Student: The target is an anti-sigma factor antagonist from Saccharothrix.

Target sequence: MDDRLNRGGPVRIETTVVGDAVVVCVAGDVDMAPACSPRNEVLGRLDARPSALVVDLSEVTFFGSPGISALVAASQKAERLGVRFAVVADQRAVLRPLQVTGVASTLDVYASRADALDARPGVPAPGSGS

Starting minibinder: SLEKFRDRLIAEMERQYPGTRFIIVEQKIDEKGIMRAILVAEGNPRIRFVRIVVEEDGDLLNAYAIIDMVDENGRPFNEPVILRQPKNAN

This is the structural model for those sequences.
Amino acid sequence: MDDRLNRGGPVRIETTVVGDAVVVCVAGDVDMAPACSPRNEVLGRLDARPSALVVDLSEVTFFGSPGISALVAASQKAERLGVRFAVVADQRAVLRPLQVTGVASTLDVYASRADALDARPGVPAPGSGS
Amino acid sequence: SLEKFRDRLIAEMERQYPGTRFIIVEQKIDEKGIMRAILVAEGNPRIRFVRIVVEEDGDLLNAYAIIDMVDENGRPFNEPVILRQPKNAN
Repeated sequence: MDDRLNRGGPVRIETTVVGDAVVVCVAGDVDMAPACSPRNEVLGRLDARPSALVVDLSEVTFFGSPGISALVAASQKAERLGVRFAVVADQRAVLRPLQVTGVASTLDVYASRADALDARPGVPAPGSGS
Repeated sequence: SLEKFRDRLIAEMERQYPGTRFIIVEQKIDEKGIMRAILVAEGNPRIRFVRIVVEEDGDLLNAYAIIDMVDENGRPFNEPVILRQPKNAN
């Protein structure tokens, strides 16, 4: 009943490697600027120029201004480095702030990690068969 | 109410930008109950205007401010301020 009691609390970050891609998973409330946490992790992982960097926000319960700023910075750095950058989110707590601020139109946002890892920019996914 | 939560968002913006006053110059609430407002800022010349959206989302109220600013080179950029609270806050 009370999903709100499990909201909040400190942001948690877990980074995994899937093939040549890096997945940075973020959970909890992204509201305070623990400036050294999600932003620094994502920007640092881009320096290694993985084939893709995926920021998985599916466990985020509140996505505030520091989170939006981190995604913008990460997207811009990924573009400069030629790294594919993708965001995973399907909940209103993340999608609505991205939409209202206009940032969503600059990002590739997917409903699931699998979609983000399988996606090719600008090409609709055909039925799989390979 | 939406107006009370809007005022909380304005207070938060003034906390984040000390010495700045935000003044509502246009506001309306549409048929879906979404409040949109335009504010101007006094006391901070890098802020050109602010757009605010305040809305209900189930048992929550959400408020978004998009602060239209210019950087040191005169280039525009936006800074968000985002608040959320239960509708039945005290």

Tutor: Every structure and outcome here is a computed prediction, untested by experiment.

Student: What should K32D/P80S do to complex formation?

Tutor: It is predicted to be strongly favoured, so this design becomes the baseline. In the binder's fifth strand, Pro80 rests against the target's Ser65 and Ile68, with a backbone hydrogen bond to Ser65. Ser80 keeps that bond and adds another to Ser65. This may help, but the edit at binder loop position 32, which has no lasting contact before or after, could also contribute.

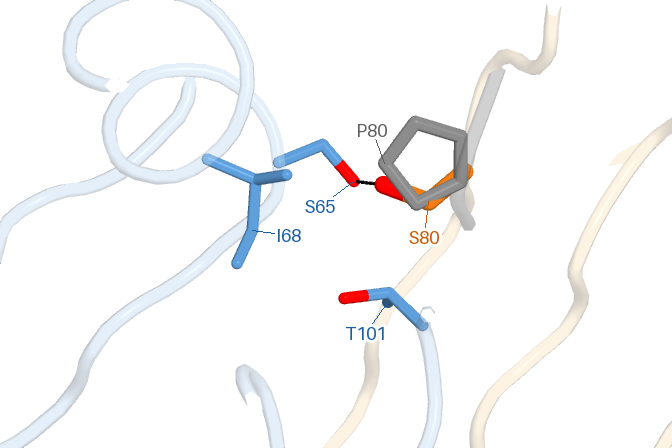
P80S near the target's Ser65, Ile68 and Thr101, with the old side chain gray, the new one orange and target residues blue. In every panel, a dashed line is a polar contact in that particular model; the discussion ignores those that don't recur across predictions.

Student: Would Y64V/R84M bind any differently from the baseline?

Tutor: Yes, far more weakly by prediction. The binder's Tyr64, in strand four, lies against the target's Arg96, Pro97 and Val100. Its Arg84, in strand five, forms a salt bridge with the target's Asp29, hydrogen-bonds to the backbone of Thr61 and touches Phe62. The variant has no reliable placement, perhaps because valine covers less surface and methionine lacks the charge.

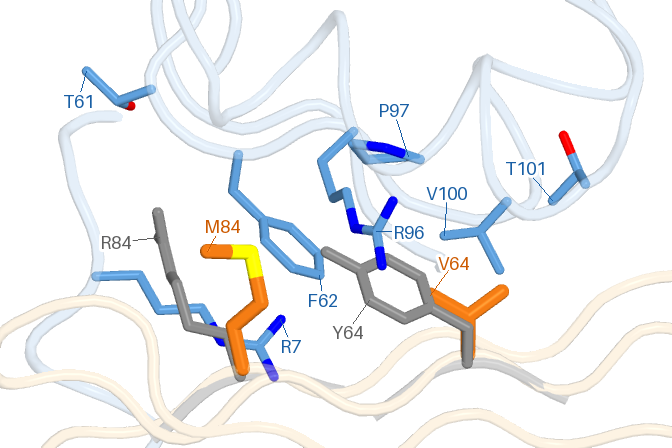
Y64V/R84M laid onto the baseline pose, near target residues including Thr61, Phe62, Pro97 and Val100.

Student: Would you expect N90Y to loosen the binder's hold?

Tutor: Yes, the predicted hold loosens, and the baseline stays. Neither asparagine nor tyrosine at the binder's last position keeps in touch with the target, so the contacts don't explain it.

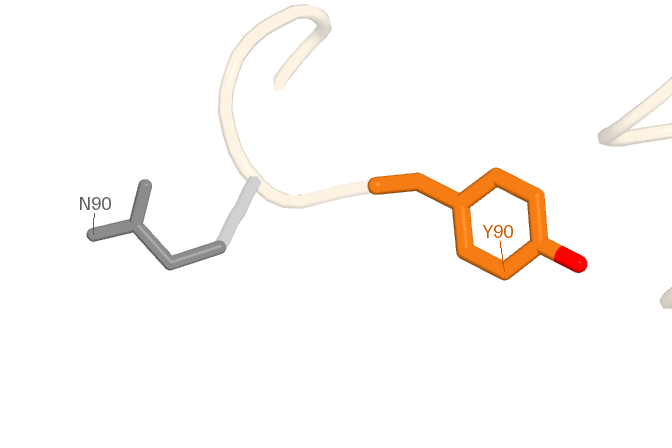
N90Y with the old binder laid onto the new pose, and no target residue close enough to draw.

Student: What's the effect of V25T/D68H on binding?

Tutor: Positive, as modelled, making this the new baseline. These positions, in the binder's first and fourth strands, make no steady target contact either way. The binder's Val81 even loses a backbone hydrogen bond to the target's Ser65, so the contacts leave the gain unexplained.

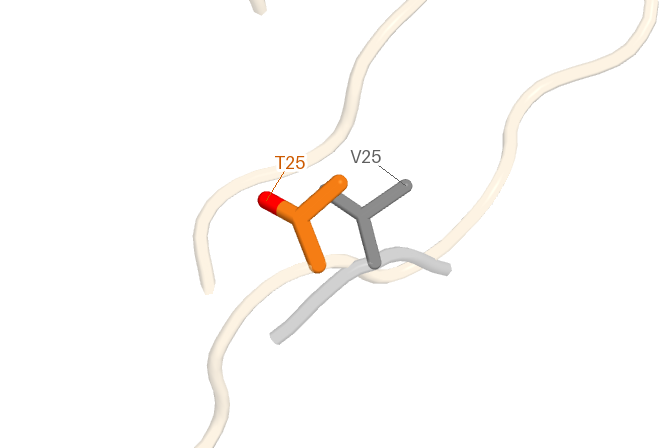
V25T, with no target residue near enough to be shown.

Student: What do you predict for complex formation with I34R/E55S?

Tutor: It is predicted to be strongly disfavoured. The binder's Glu55, in strand three, makes salt bridges with the target's helical Arg92 and Arg96, while its Ile34, in strand two, only grazes Arg96. The variant finds no dependable position. Removing a negative charge and adding a positive one beside arginines plausibly hurts, though the two effects can't be separated.

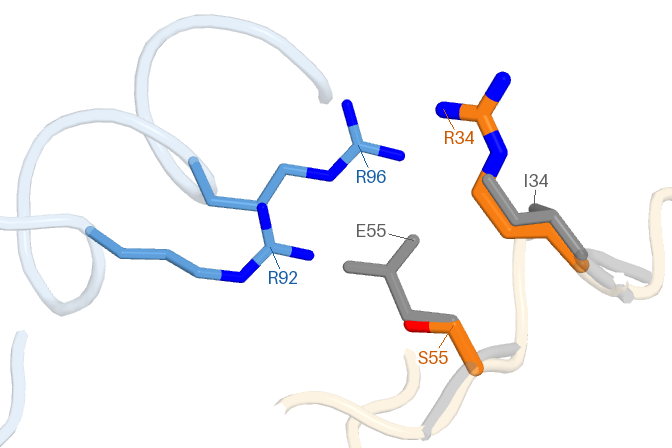
I34R/E55S overlaid on the baseline pose beside the target's Arg92 and Arg96.

Student: Does D57N/S80R change how the binder binds?

Tutor: Yes, binding is expected to be much weaker. The binder's Asp57, also in strand three, lies against the target's Arg92 and pairs with its charge, which neutral asparagine cannot do. Arg80 replaces the small serine bonded to the target's Ser65 with a long, charged side chain. Either could be why the modelled placement becomes uncertain.

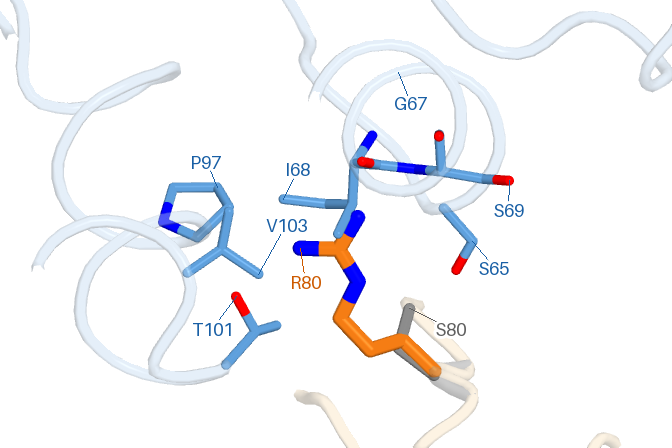
S80R overlaid on the baseline pose, near target residues including Ser65, Ile68, Thr101 and Val103.

Student: Would V53L/L60I loosen the hold?

Tutor: Yes, sharply, according to the prediction. The binder's Val53, in strand three, sits against the target's Val100, while its Leu60, in strand four, has no regular target contact. Both edits are conservative, yet no trustworthy complex emerges. Leucine may fit poorly against Val100, or isoleucine may disturb the binder's own sheet.

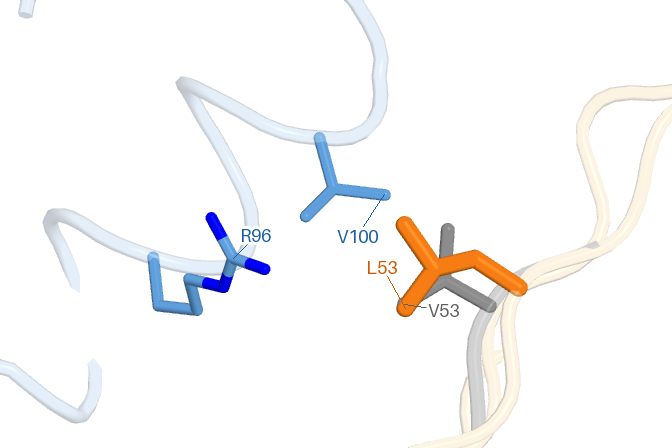
V53L beside the target's Arg96 and Val100.

Student: And the effect of V53A/E55Q?

Tutor: Negative, and heavily so in the prediction. Alanine shortens the binder side chain that meets the target's Val100. Glutamine keeps roughly Glu55's shape but lacks the charge that pairs with the target's Arg92 and Arg96. The docking becomes unreliable, and either loss might be responsible.

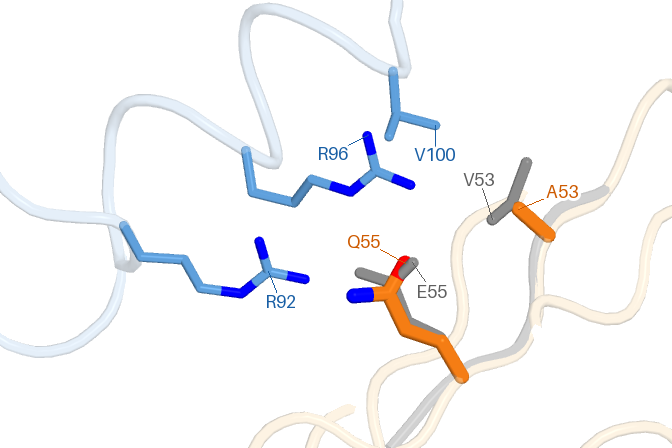
V53A/E55Q laid onto the baseline pose, with the target's Arg92, Arg96 and Val100.

Student: How should E55V/D57Y affect complex formation?

Tutor: It is strongly disfavoured in the model. These edits remove both binder carboxylates that form salt bridges with the target's Arg92 and Arg96, and the variant has no convincing placement. Valine and tyrosine suit a strand, but probably cannot replace the charge pairing.

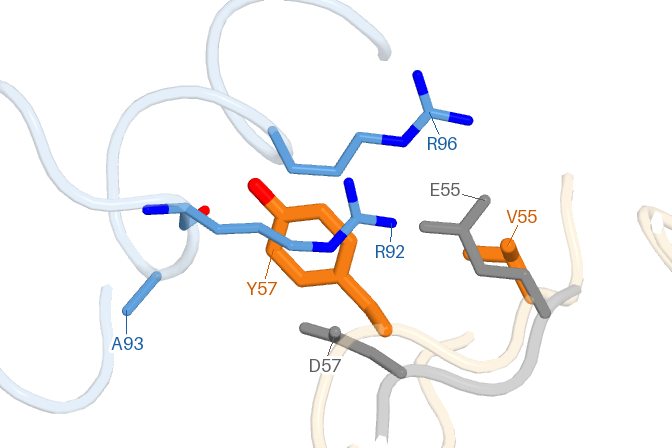
E55V/D57Y superimposed on the baseline pose near the target's Arg92, Ala93 and Arg96.

Student: Would I82T bind differently from the baseline?

Tutor: Yes, its predicted binding is far weaker. The binder's Ile82, in strand five, nestles against Phe62 and Gly64 in a target loop and makes a backbone hydrogen bond to Ser65. With threonine, the position on the target becomes doubtful. Since this is a lone edit and both residues branch alike, isoleucine's larger nonpolar surface probably matters.

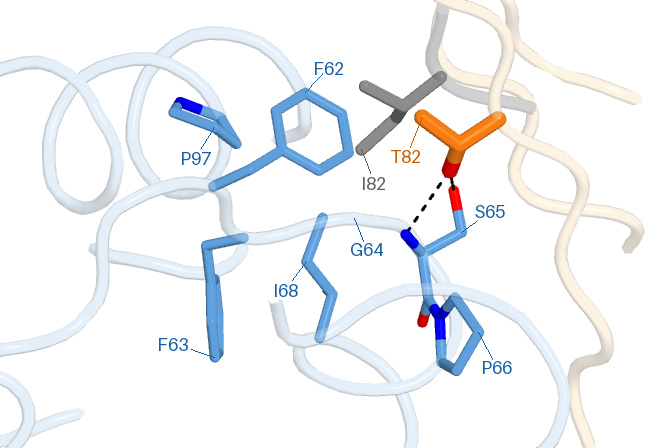
I82T among target residues including Phe62, Gly64, Ser65 and Ile68.

Student: Do you expect Y64W/P86A to loosen the hold?

Tutor: Yes, the computed hold is much looser, with no reliable arrangement of the pair. Tryptophan puts a bulkier ring where the binder's Tyr64 meets the target's Arg96, Pro97 and Val100. The binder's Pro86 has no lasting target contact but may stiffen the fifth strand, so the cause is unresolved.

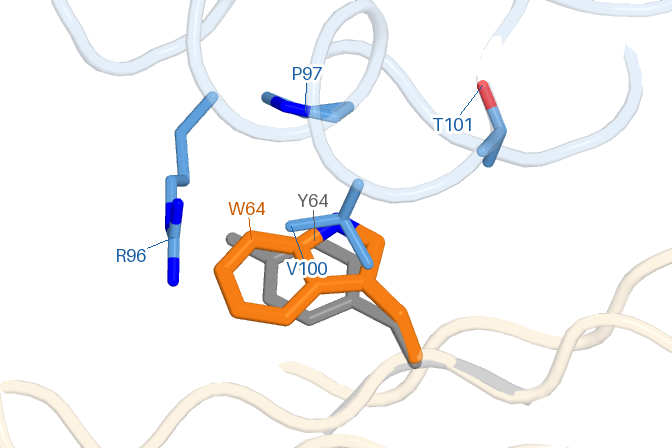
Y64W laid onto the baseline pose beside the target's Arg96, Pro97, Val100 and Thr101.

Student: What does S80F do to binding?

Tutor: Positive, by prediction, and this design becomes the baseline. The binder's Phe80 gives up serine's extra hydrogen bond to the target's Ser65 but keeps the backbone one. It now lies against Ser65, Ile68, Thr101 and Val103 on the target's helices. Covering that largely nonpolar patch seems worth more than the lost bond.

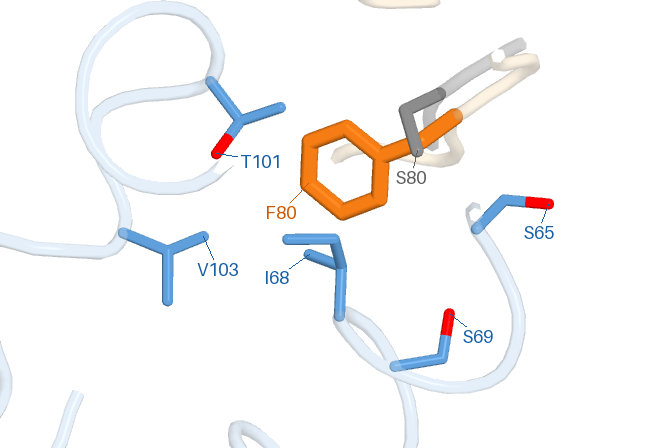
S80F with the target's Ser65, Ile68, Ser69, Thr101 and Val103.

Student: What is your prediction for complex formation with Y64W/R84N?

Tutor: It is predicted to be strongly disfavoured. The binder's Trp64 keeps tyrosine's contacts with the target's Pro97 and Val100 and also reaches Arg96. Its Asn84 still touches the target's Phe62, but loses arginine's salt bridge to Asp29 and hydrogen bond to Thr61's backbone. The binder's Ile82 also slips off Phe62. Those losses point toward R84N, although tryptophan isn't cleared.

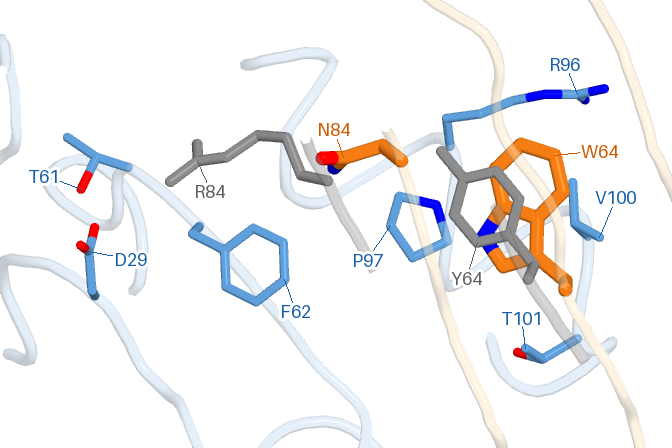
Y64W/R84N near target residues including Asp29, Thr61, Phe62, Arg96 and Val100.

Student: Would E55L/I66A leave binding any different?

Tutor: Yes, it is modelled as far weaker, and the placement is uncertain. Leucine cannot make binder Glu55's salt bridges to the target's Arg92 and Arg96. Alanine trims the binder's Ile66, in strand four, which rests on the target's Val100 and Thr101. Lost charge pairing and lost packing may both count.

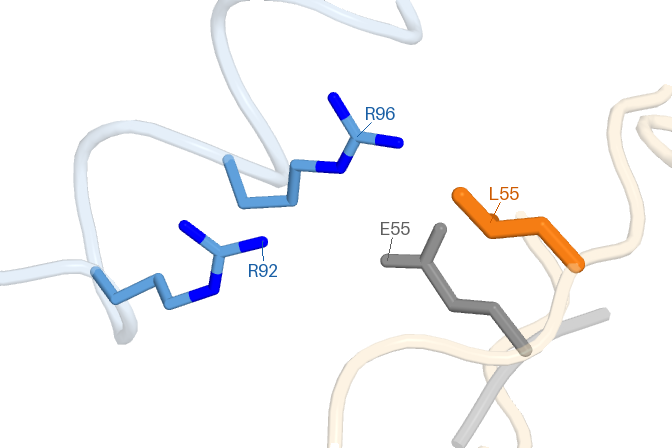
E55L beside the target's Arg92 and Arg96.

Student: Should E12S/I82M loosen the hold?

Tutor: Yes, it is predicted to loosen. Position 12, in the binder's first helix, stays clear of the target. The binder's Met82 keeps the contact with the target's Gly64 but trades Phe62 for Ile68 and Pro97, and the binder's Arg84 loses its salt bridge to Asp29. Flexible methionine may seat this strand less well against the loop, though its effect isn't isolated.

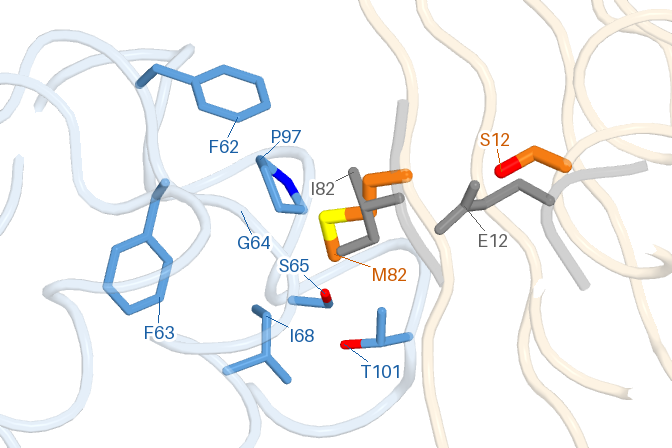
E12S/I82M, with target residues including Phe62, Gly64, Ile68 and Pro97.

Student: A verdict on the effect of E55R?

Tutor: Negative, with a large predicted drop and no dependable pose. The binder's salt bridges to the target's Arg92 and Arg96 give way to a charge that should repel both. This lone edit shows that the position matters, and fits the poor results of every other design lacking Glu55.

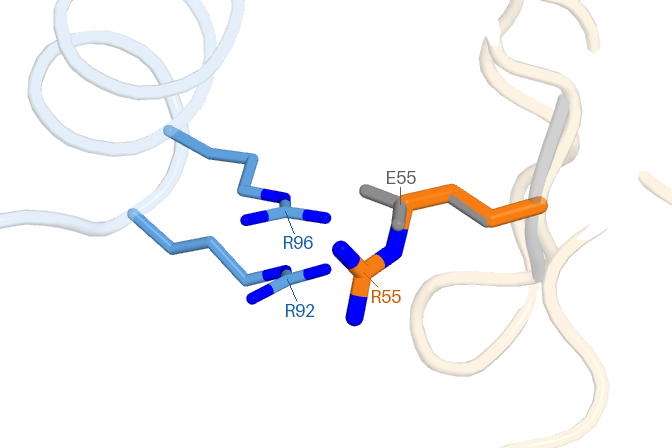
E55R overlaid on the baseline pose next to the target's Arg92 and Arg96.

Student: How would complex formation fare with I82Y?

Tutor: The prediction strongly disfavours it. The binder's Tyr82 touches the target's Pro97 and makes a backbone hydrogen bond to Ser65, but abandons Phe62 and Gly64. The binder's Arg84 also loses its links to Asp29 and Thr61 on the target. The ring may be too bulky to let the strand settle against the loop.

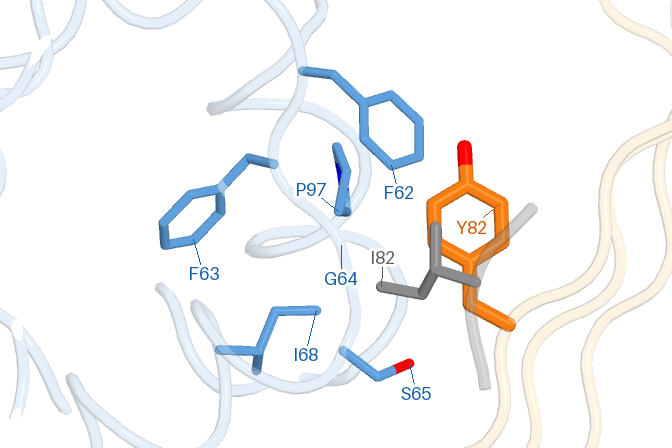
I82Y among target residues including Phe62, Gly64, Ser65 and Pro97.

Student: Would F80L bind any differently from the baseline?

Tutor: Yes, much more weakly, as computed. The binder's Leu80 keeps the backbone bond to the target's Ser65 and still touches Ser65, Ile68 and Thr101, but contacts Gly64 in place of Val103. The binder shifts, and its Arg84 loses the salt bridge to the target's Asp29. Being nonpolar is evidently insufficient, and since serine also served reasonably here, fit probably matters more than size alone.

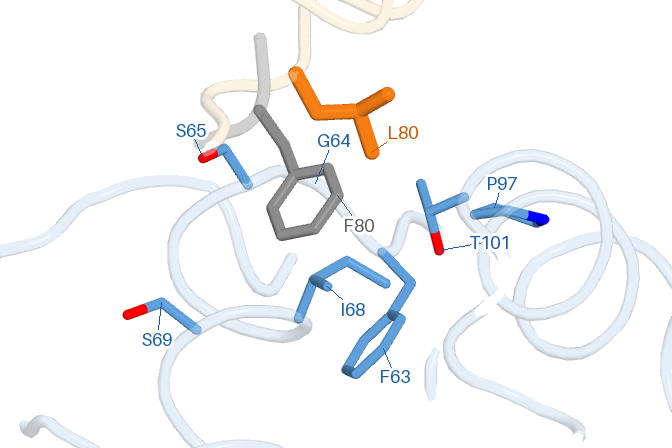
F80L near target residues including Gly64, Ser65, Ile68 and Thr101.

Student: Which design comes out best overall?

Tutor: The one made with S80F, which differs from the start by V25T/K32D/D68H/P80F. It is predicted to bind far better than the starting design, with a confidently modelled interface.

Final sequence: SLEKFRDRLIAEMERQYPGTRFIITEQKIDEDGIMRAILVAEGNPRIRFVRIVVEEDGDLLNAYAIIHMVDENGRPFNEFVILRQPKNAN

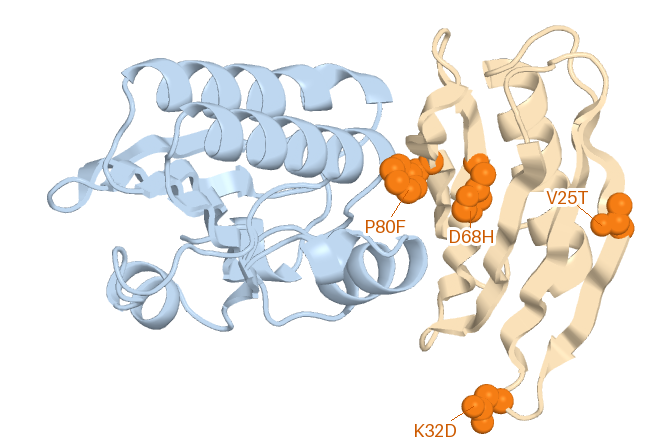
The final complex, with the target pale blue, the binder pale orange and side chains that differ from the start as orange spheres.

Student: So what does this target want from a binder?

Tutor: The predictions favour a sheet with nonpolar contacts flanked by matching charges. The binder's Glu55 and Asp57 supply negative charge to the target's Arg92 and Arg96. Its Arg84 provides a long, positive side chain that reaches Asp29 and the backbone of Thr61.

For packing, they favour an aromatic Phe80 against the target's Ile68, Thr101 and Val103, with its backbone bonded to Ser65, and a branched, nonpolar Ile82 against Phe62 and Gly64. The binder's Val53, Tyr64 and Ile66 gather around the target's Val100, whose backbone takes a hydrogen bond from the binder's Arg51. Single edits support the choices at binder positions 55, 80 and 82, while those at 53, 57, 64, 66 and 84 rest on paired edits.

The predictions argue against removing or reversing the binder's interface charges, using leucine at 80, putting threonine or a large ring at 82, and resizing the side chains around the target's Val100. They also caution against gaining new contacts at the expense of the binder's Arg84 pairing with the target's Asp29.